The target was a bacterial type II toxin-antitoxin system RelE/ParE family toxin.

Target sequence: MRIIWSPLAVDRASEIADYIAQDKPSAAEKWIDTVFSKVEQLKSSPEIGRIVPEIKDSQFRELIYGNYRIIYRIETKQISILTIRHGKQILPINEIRLQA

Starting nanobody, numbered sequentially along the chain: QWQLVESGGGLVQAGGSLRLSCTASGFTVSRYTTGWYRQTAGNEREWVALIFKVGITVYADSVKGRFTISRDNAKNTVYLQMNSLKPEDTAVYYCTAHVRDYEYDLHKEYWGQGTPVTVSS

Structure prediction before any mutation:
């Protein structure tokens, strides 16, 4: 399966990395590397993430890294990385479902 | 007009090197996450390398240790240095920029026209 990074997910990763880098640039580098490494695992194991509990649809899954949720959708021939959110943020479920 | 123009593709023997360039016009590359995707015949485009606004770089597992992404802000250009090339690296390589319009909460990608790379055995 191929990994498709949505523009929102890339922008979220960049925003989080900018925030971390203001305090500790090496921590930002480690954070980004880990997030992208976890996402690459989905190529061979698409269902490794748990079903997003706010979305009762087995296509919408998440990887957890620290306090961050990496939200993705399993599609016929690809995996779409939809967004990255802090675990205490409310998920905008309708917007996530409409995201292409 | 925001545009990305790739160059540097061509034919090279396995084990060789190429450097791809992607020059932007209409926007500043350092304000956006930019990078490279590639597409082989009969397949979807796949992610290769990204350089984030803060300069952090990430690579697909298949190219780690062989490819290096960089940018030259004075030339408004993103590079992909490809070393130890393999026949499996044969593809059309596309430059991309990930853009957000905060006023309209719009997220989109800009793509170049692509530059073909052929690695012969």
């Amino acid at each position: 399966m191929r990994i498709i990074w949505s523009p929102l997910a890339v922008d979220r990763a960049s925003e989080i990395a900018d925030y971390i880098a203001q305090d500790k640039p090496s921590a930002a580098e480690k954070w980004i590397d880990t997030v992208f490494s976890k996402v690459e695992q989905l190529k061979s194991s698409p269902e490794i993430g748990r079903i997003v509990p706010e979305i009762k649809d087995s296509q919408f899954r998440e990887l957890i890294y620290g306090n961050y949720r990496i939200i993705y959708r399993i599609e016929t021939k690809q995996i779409s990385i939809l967004t990255i959110r802090h675990g205490k943020q409310i998920l905008p479920i309708n917007e996530i479902r409409l995201q292409a | 007009q925001w545009q990305l123009v790739e160059s540097g593709g061509g034919l090279v023997q396995a084990g060789g090197s190429l450097r791809l360039s992607c020059t932007a016009s209409g926007f500043t590359v350092s304000r956006y996450t930019t990078g490279w995707y590639r597409q082989t015949a009969g397949n979807e485009r796949e992610w290769v390398a990204l350089i984030f606004k803060v300069g952090i770089t990430v690579y697909a597992d298949s190219v780690k240790g062989r490819f290096t992404i960089s940018r030259d802000n004075a030339k408004n250009t993103v590079y992909l240095q490809m070393n130890s090339l393999k026949p499996e690296d044969t593809a059309v390589y596309y430059c991309t920029a990930h853009v957000r319009d905060y006023e309209y909460d719009l997220h989109k990608e800009y793509w170049g026209q692509g530059t073909p790379v052929t690695v012969s055995s």

All structures and binding effects described here were predicted by computation, and none was measured.

The first mutant, V54G in the nanobody's CDR2, ranked about the same as the starting sequence, which remained the working design. Valine had rested against target D18, whereas glycine only grazed it. The contact between this small hydrophobic side chain and a charged residue appeared to be worth little.

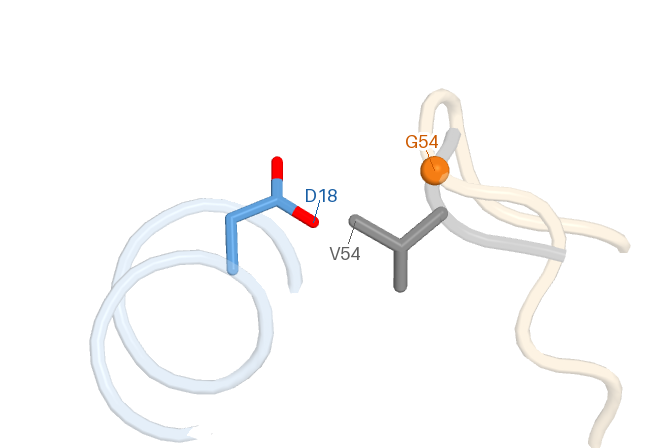
V54G is shown beside target D18, with the old side chain in gray, the new one in orange and the target in blue. Dashes in these pictures mark polar contacts in a single prediction; the discussion ignores those that don't recur across predictions.

V58G, also in CDR2, ranked far worse and was dropped. Valine had lain against the ring of F36, on a target helix. The mutant could not be placed reliably on the target, so its contacts were unknown. Losing a hydrophobic partner for target F36 was a plausible cause, although glycine may also have loosened the nanobody's backbone.

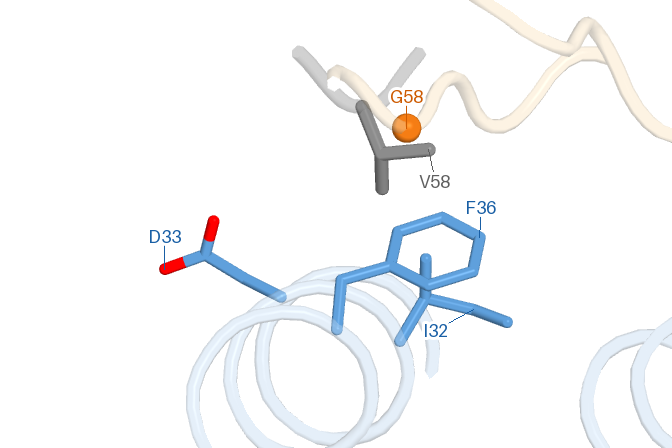
V58G is shown with target I32, D33 and F36.

With H98F in CDR3, predicted affinity was higher, and this mutant became the working design. Histidine had touched target V10, and phenylalanine reached both V10 and P7 on that helix. Elsewhere, hydrogen bonds appeared from binder T33 to target S14 and from binder H107 to target D11. A nonpolar ring probably suited the proline and valine surface better than a polar imidazole did.

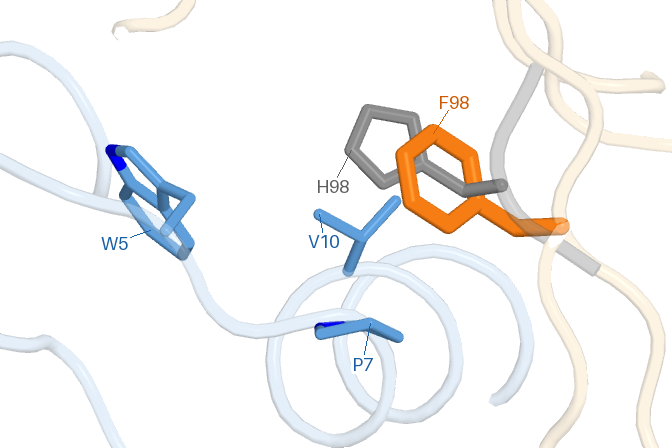
H98F is shown with target W5, P7 and V10.

Pairing T33E in CDR1 with V58K in CDR2 gave a mutant that ranked lower than the working design, and neither edit was kept. T33 had contacted target V10 and hydrogen-bonded to target S14. Glutamate merely leaned on S14 and brought its negative charge near target D18. K58 retained the contact with target F36, reached I32 and formed a salt bridge with D33, while other binder residues lost contacts with target R2, A28 and E40. Charge repulsion at position 33 or a lysine on a hydrophobic patch could have outweighed the new salt bridge, but the two effects could not be separated.

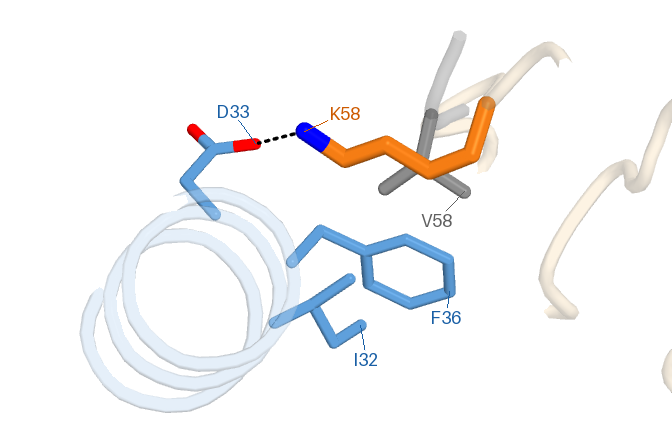
V58K is shown beside target I32, D33 and F36.

The mutant carrying K53R in CDR2 and H107S in CDR3 ranked higher, and both edits were carried forward. Lysine had formed a salt bridge with target D18. Arginine bridged to both D11 and D18, lay against S14 and hydrogen-bonded to its backbone, in keeping with the ability of a broad guanidinium group to serve several partners. At binder position 107, histidine had contacted target L8 and hydrogen-bonded to D11, whereas serine sat against P7 and L8. A backbone hydrogen bond between binder D61 and target E40 disappeared. This comparison alone could not divide the credit between the edits.

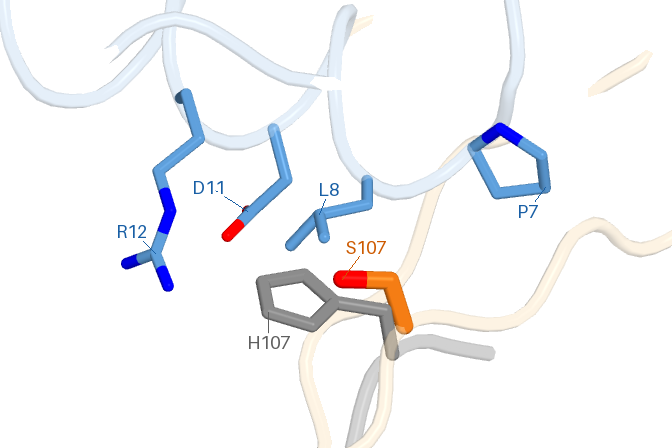
H107S is shown with target P7, L8, D11 and R12.

I56M in CDR2 together with F98Y in CDR3 lowered predicted affinity, so the working design stood. Methionine kept isoleucine's contacts with target A28, E29 and I32 and extended to A17, while tyrosine met target P7 and V10 as phenylalanine had. Nearby, binder V58 gained a contact with target I32, and binder V54 lost its contact with target D18. The contacts did not explain the decline. Methionine's flexibility or a hydroxyl near a nonpolar surface might have carried a cost.

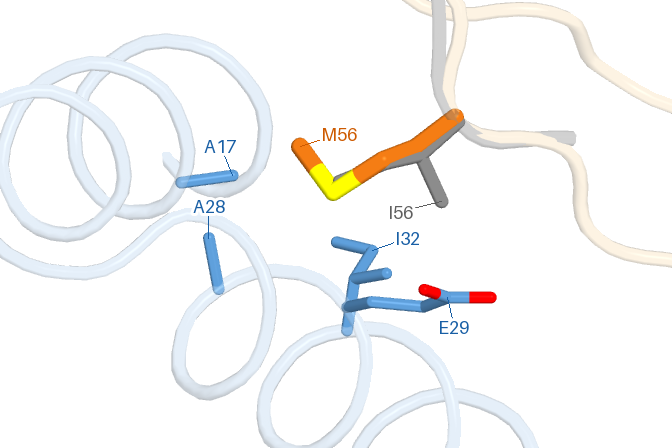
I56M is shown among target A17, A28, E29 and I32.

T33V in CDR1 with K108Y in CDR3 left the ranking essentially unchanged, and the pair was not adopted. Valine preserved threonine's contact with target V10 but had no hydroxyl to bond with S14. Binder position 108 only brushed target P7, whether as lysine or tyrosine. Binder R100 also lost its salt bridge with target E15. Neither polar interaction seemed indispensable here, unless a gain elsewhere had masked the loss.

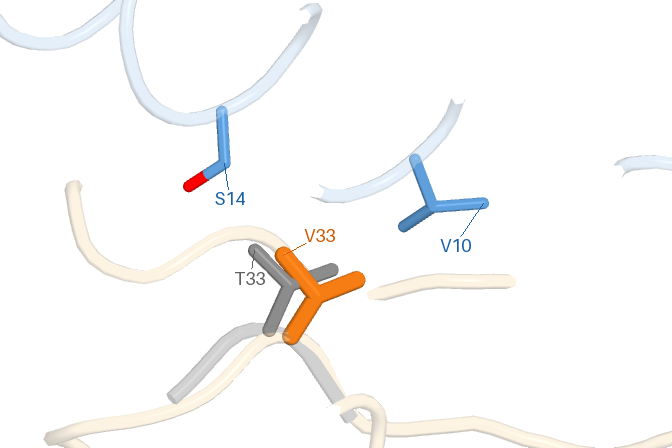
T33V is shown beside target V10 and S14.

R53K, which returned this CDR2 position to lysine, ranked worse. Arginine had engaged target D11, S14 and D18, but lysine made only glancing contact with D18, and binder S107 slipped away from target L8. As a single edit, this showed that arginine mattered in its own right, and it was retained. Its reach and hydrogen-bonding geometry probably supplied something that positive charge alone did not.

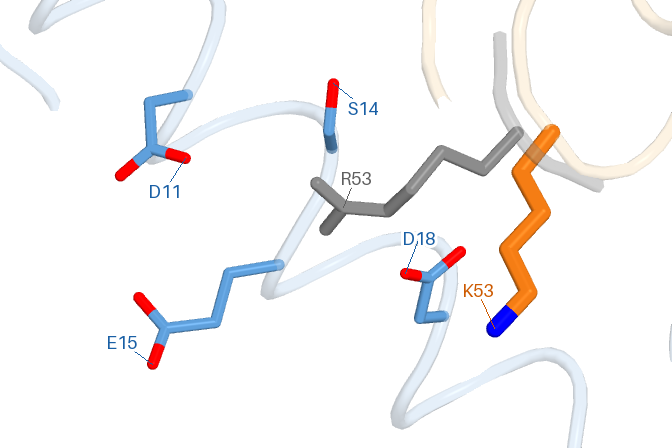
R53K is shown with target D11, S14, E15 and D18.

For the CDR3 pair F98S and Y102F, predicted affinity was far lower, and both edits were set aside. F98 had covered target P7 and V10, while serine scarcely reached them or D11. Binder position 102 had little contact with target E15 before or after. Binder R100 lost a salt bridge with target D11, although binder R53 and S107 gained hydrogen bonds. Removing the ring from the nonpolar patch was the likeliest cause, but a contribution from Y102F could not be excluded.

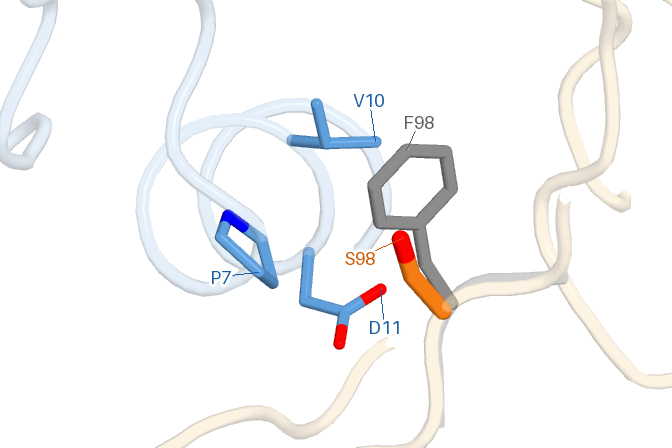
F98S is shown with target P7, V10 and D11.

Combining I56L in CDR2 with E109Q in CDR3 produced a mutant that ranked better and became the working design. Leucine met the same target residues as isoleucine, A28, E29 and I32, and glutamine stayed against target P7. Binder R53 gained a hydrogen bond to target S14, and binder S107 gained packing and a hydrogen bond with target D11. Meanwhile, binder T33 lost its contact with target V10, and the framework gave up N43's contact and E46's salt bridge with target R2. Leucine's shape may have fitted the helix better, or removing a negative charge may have helped near the acidic target surface around D11. Neither edit was tested alone.

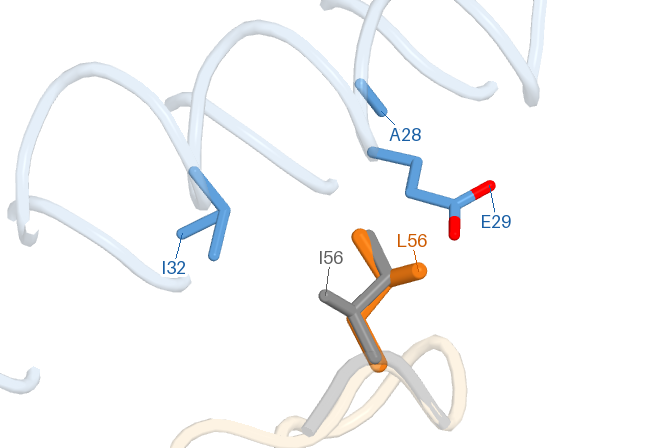
I56L is shown beside target A28, E29 and I32.

S107H, restoring the starting residue in CDR3, ranked lower, so serine stayed. Both side chains contacted target P7, L8 and D11 and hydrogen-bonded to D11, which left no obvious local explanation. Some contacts were even gained, including a salt bridge from binder R53 to target D11, but binder R100 no longer lay against that aspartate. The larger histidine may have crowded its neighbors there.

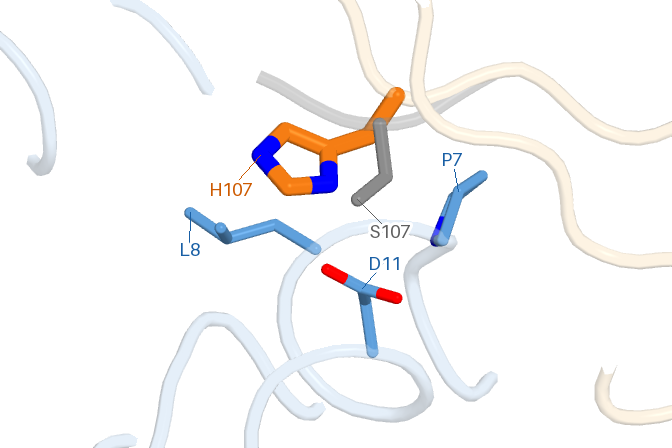
S107H is shown with target P7, L8 and D11.

R100K in CDR3 gave lower predicted affinity and was not kept. Arginine had rested on target D11 and formed a salt bridge with E15, despite lying near the like charge of target R12. Lysine preserved the salt bridge and avoided R12 but lost the contact with D11. New contacts from binder T33 to target V10 and from binder N43 to target R2 did not compensate. Arginine's ability to span the acidic residues appeared to be worth the nearby repulsion.

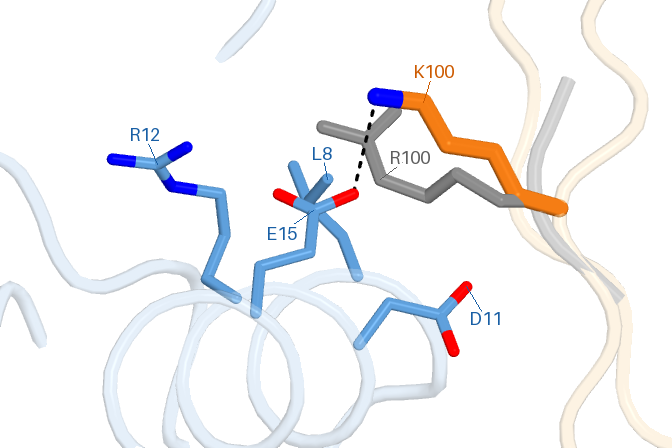
R100K is shown among target L8, D11, R12 and E15.

The CDR2 mutant with L50Y and R53A ranked worse than the working design and was discarded. Leucine had touched both target V10 and F36, whereas tyrosine met only F36. Alanine gave up arginine's hydrogen bond to target S14 and its packing and salt bridge with D18, and binder V54 also lost contact with D18. The loss of arginine was a reasonable suspect given the R53K result, which left the effect of tyrosine uncertain.

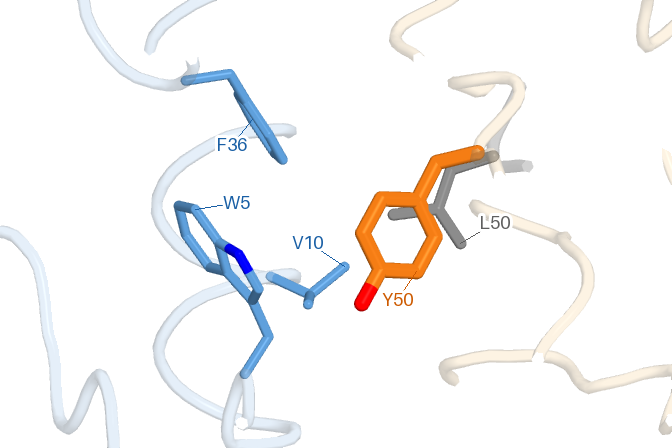
L50Y is shown with target W5, V10 and F36.

When R53K in CDR2 was joined by V99S in CDR3, the mutant ranked lower, and neither edit was retained. Lysine held a salt bridge with target D18 but lacked arginine's packing there and its hydrogen bond to S14. V99 had only skimmed target D11, and serine found no lasting partner. Framework residues N43 and E46 regained their contacts with target R2. The result agreed with a preference for arginine at position 53, though V99S might also have affected the loop's shape.

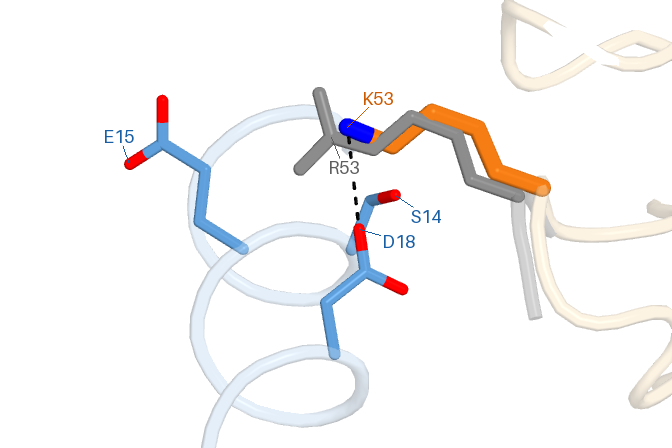
R53K is shown beside target S14, E15 and D18.

R53W in CDR2 with V99K in CDR3 ranked far lower, leaving the working design in place. Tryptophan spread across target S14, E15 and D18 but made neither arginine's hydrogen bond to S14 nor its salt bridge with D18. K99, like valine, hardly reached target D11. A bulky aromatic ring was probably a poor match for this acidic stretch of helix, although the lysine may have shared responsibility for the large drop.

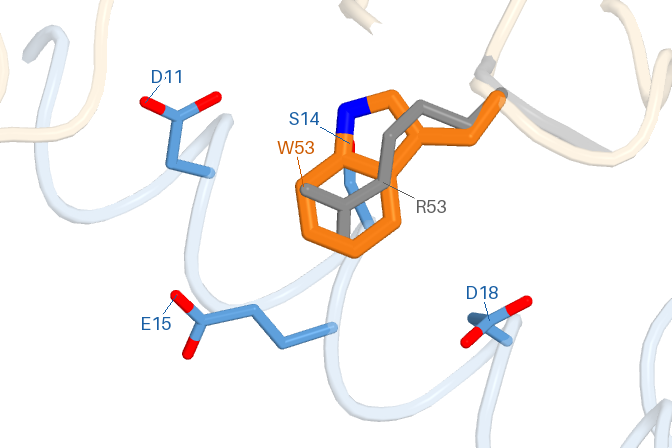
R53W is shown with target D11, S14, E15 and D18.

With the adjacent CDR3 edits V99L and R100S, predicted affinity was much lower, and the pair was rejected. Leucine lost even valine's marginal contact with target D11. Serine touched D11 and hydrogen-bonded to it but could not replace arginine's salt bridge with target E15. Together with R100K, this suggested that the site favored a long, positive guanidinium side chain, though the effect of V99L was not isolated.

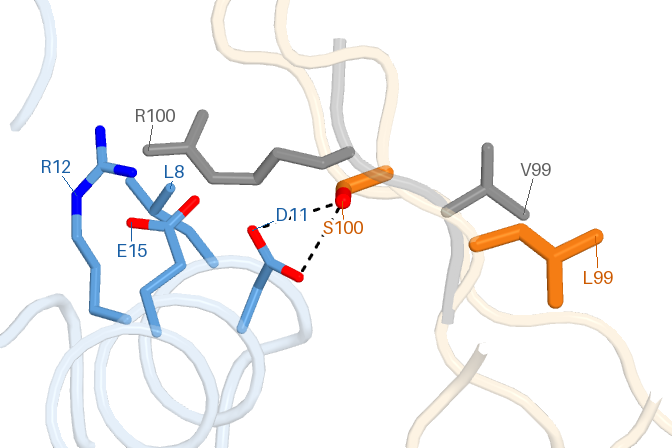
R100S and V99L are shown with target L8, D11, R12 and E15.

The best design overall carried K53R, I56L, H98F, H107S and E109Q. It ranked far better than the starting nanobody, and its interface was predicted with confidence.

Final sequence: QWQLVESGGGLVQAGGSLRLSCTASGFTVSRYTTGWYRQTAGNEREWVALIFRVGLTVYADSVKGRFTISRDNAKNTVYLQMNSLKPEDTAVYYCTAFVRDYEYDLSKQYWGQGTPVTVSS

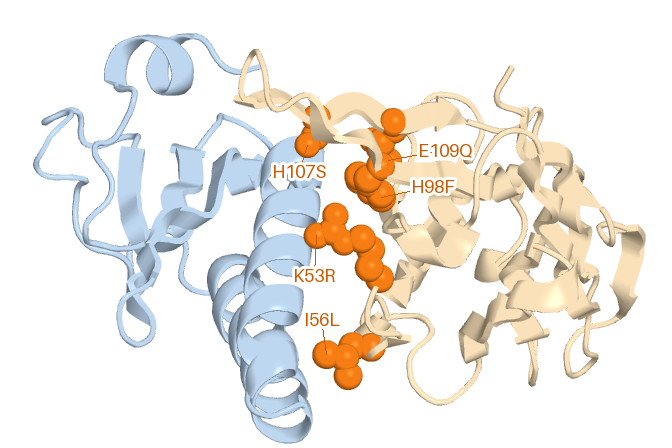
The whole final complex is shown with the target in pale blue, the binder in pale orange and the side chains that differ from the start as orange spheres.

For this target, the predictions favored a binder that met the acidic helix face at D11, E15 and D18 with arginines. In the final model, binder R53 engaged target S14 and D18, while binder R100 engaged target D11 and E15. Lysine ranked lower at both positions. Beside them, the predictions preferred a nonpolar phenylalanine at binder position 98, over target P7 and V10, and a small serine at position 107, against target P7, L8 and D11.

On the target helix bearing I32 and F36, the favored surface was hydrophobic, formed by binder W47, L50, F52, L56 and V58. The evidence was strongest for V58, since W47 and F52 were never varied, L50 changed only in a pair, and L56 was favored jointly with the neutral Q109. Binder positions 54 and 108 looked tolerant of the edits tried, as did a valine at position 33, and framework contacts with target R2 did not track the ranking.

The predictions argued against removing the side chain at binder position 58, replacing either arginine or returning to histidine at 98 or 107. With less certainty, because the edits came in pairs, they also disfavored an acidic residue near target D18, a charge against target F36 and a hydroxyl-bearing side chain at binder position 98.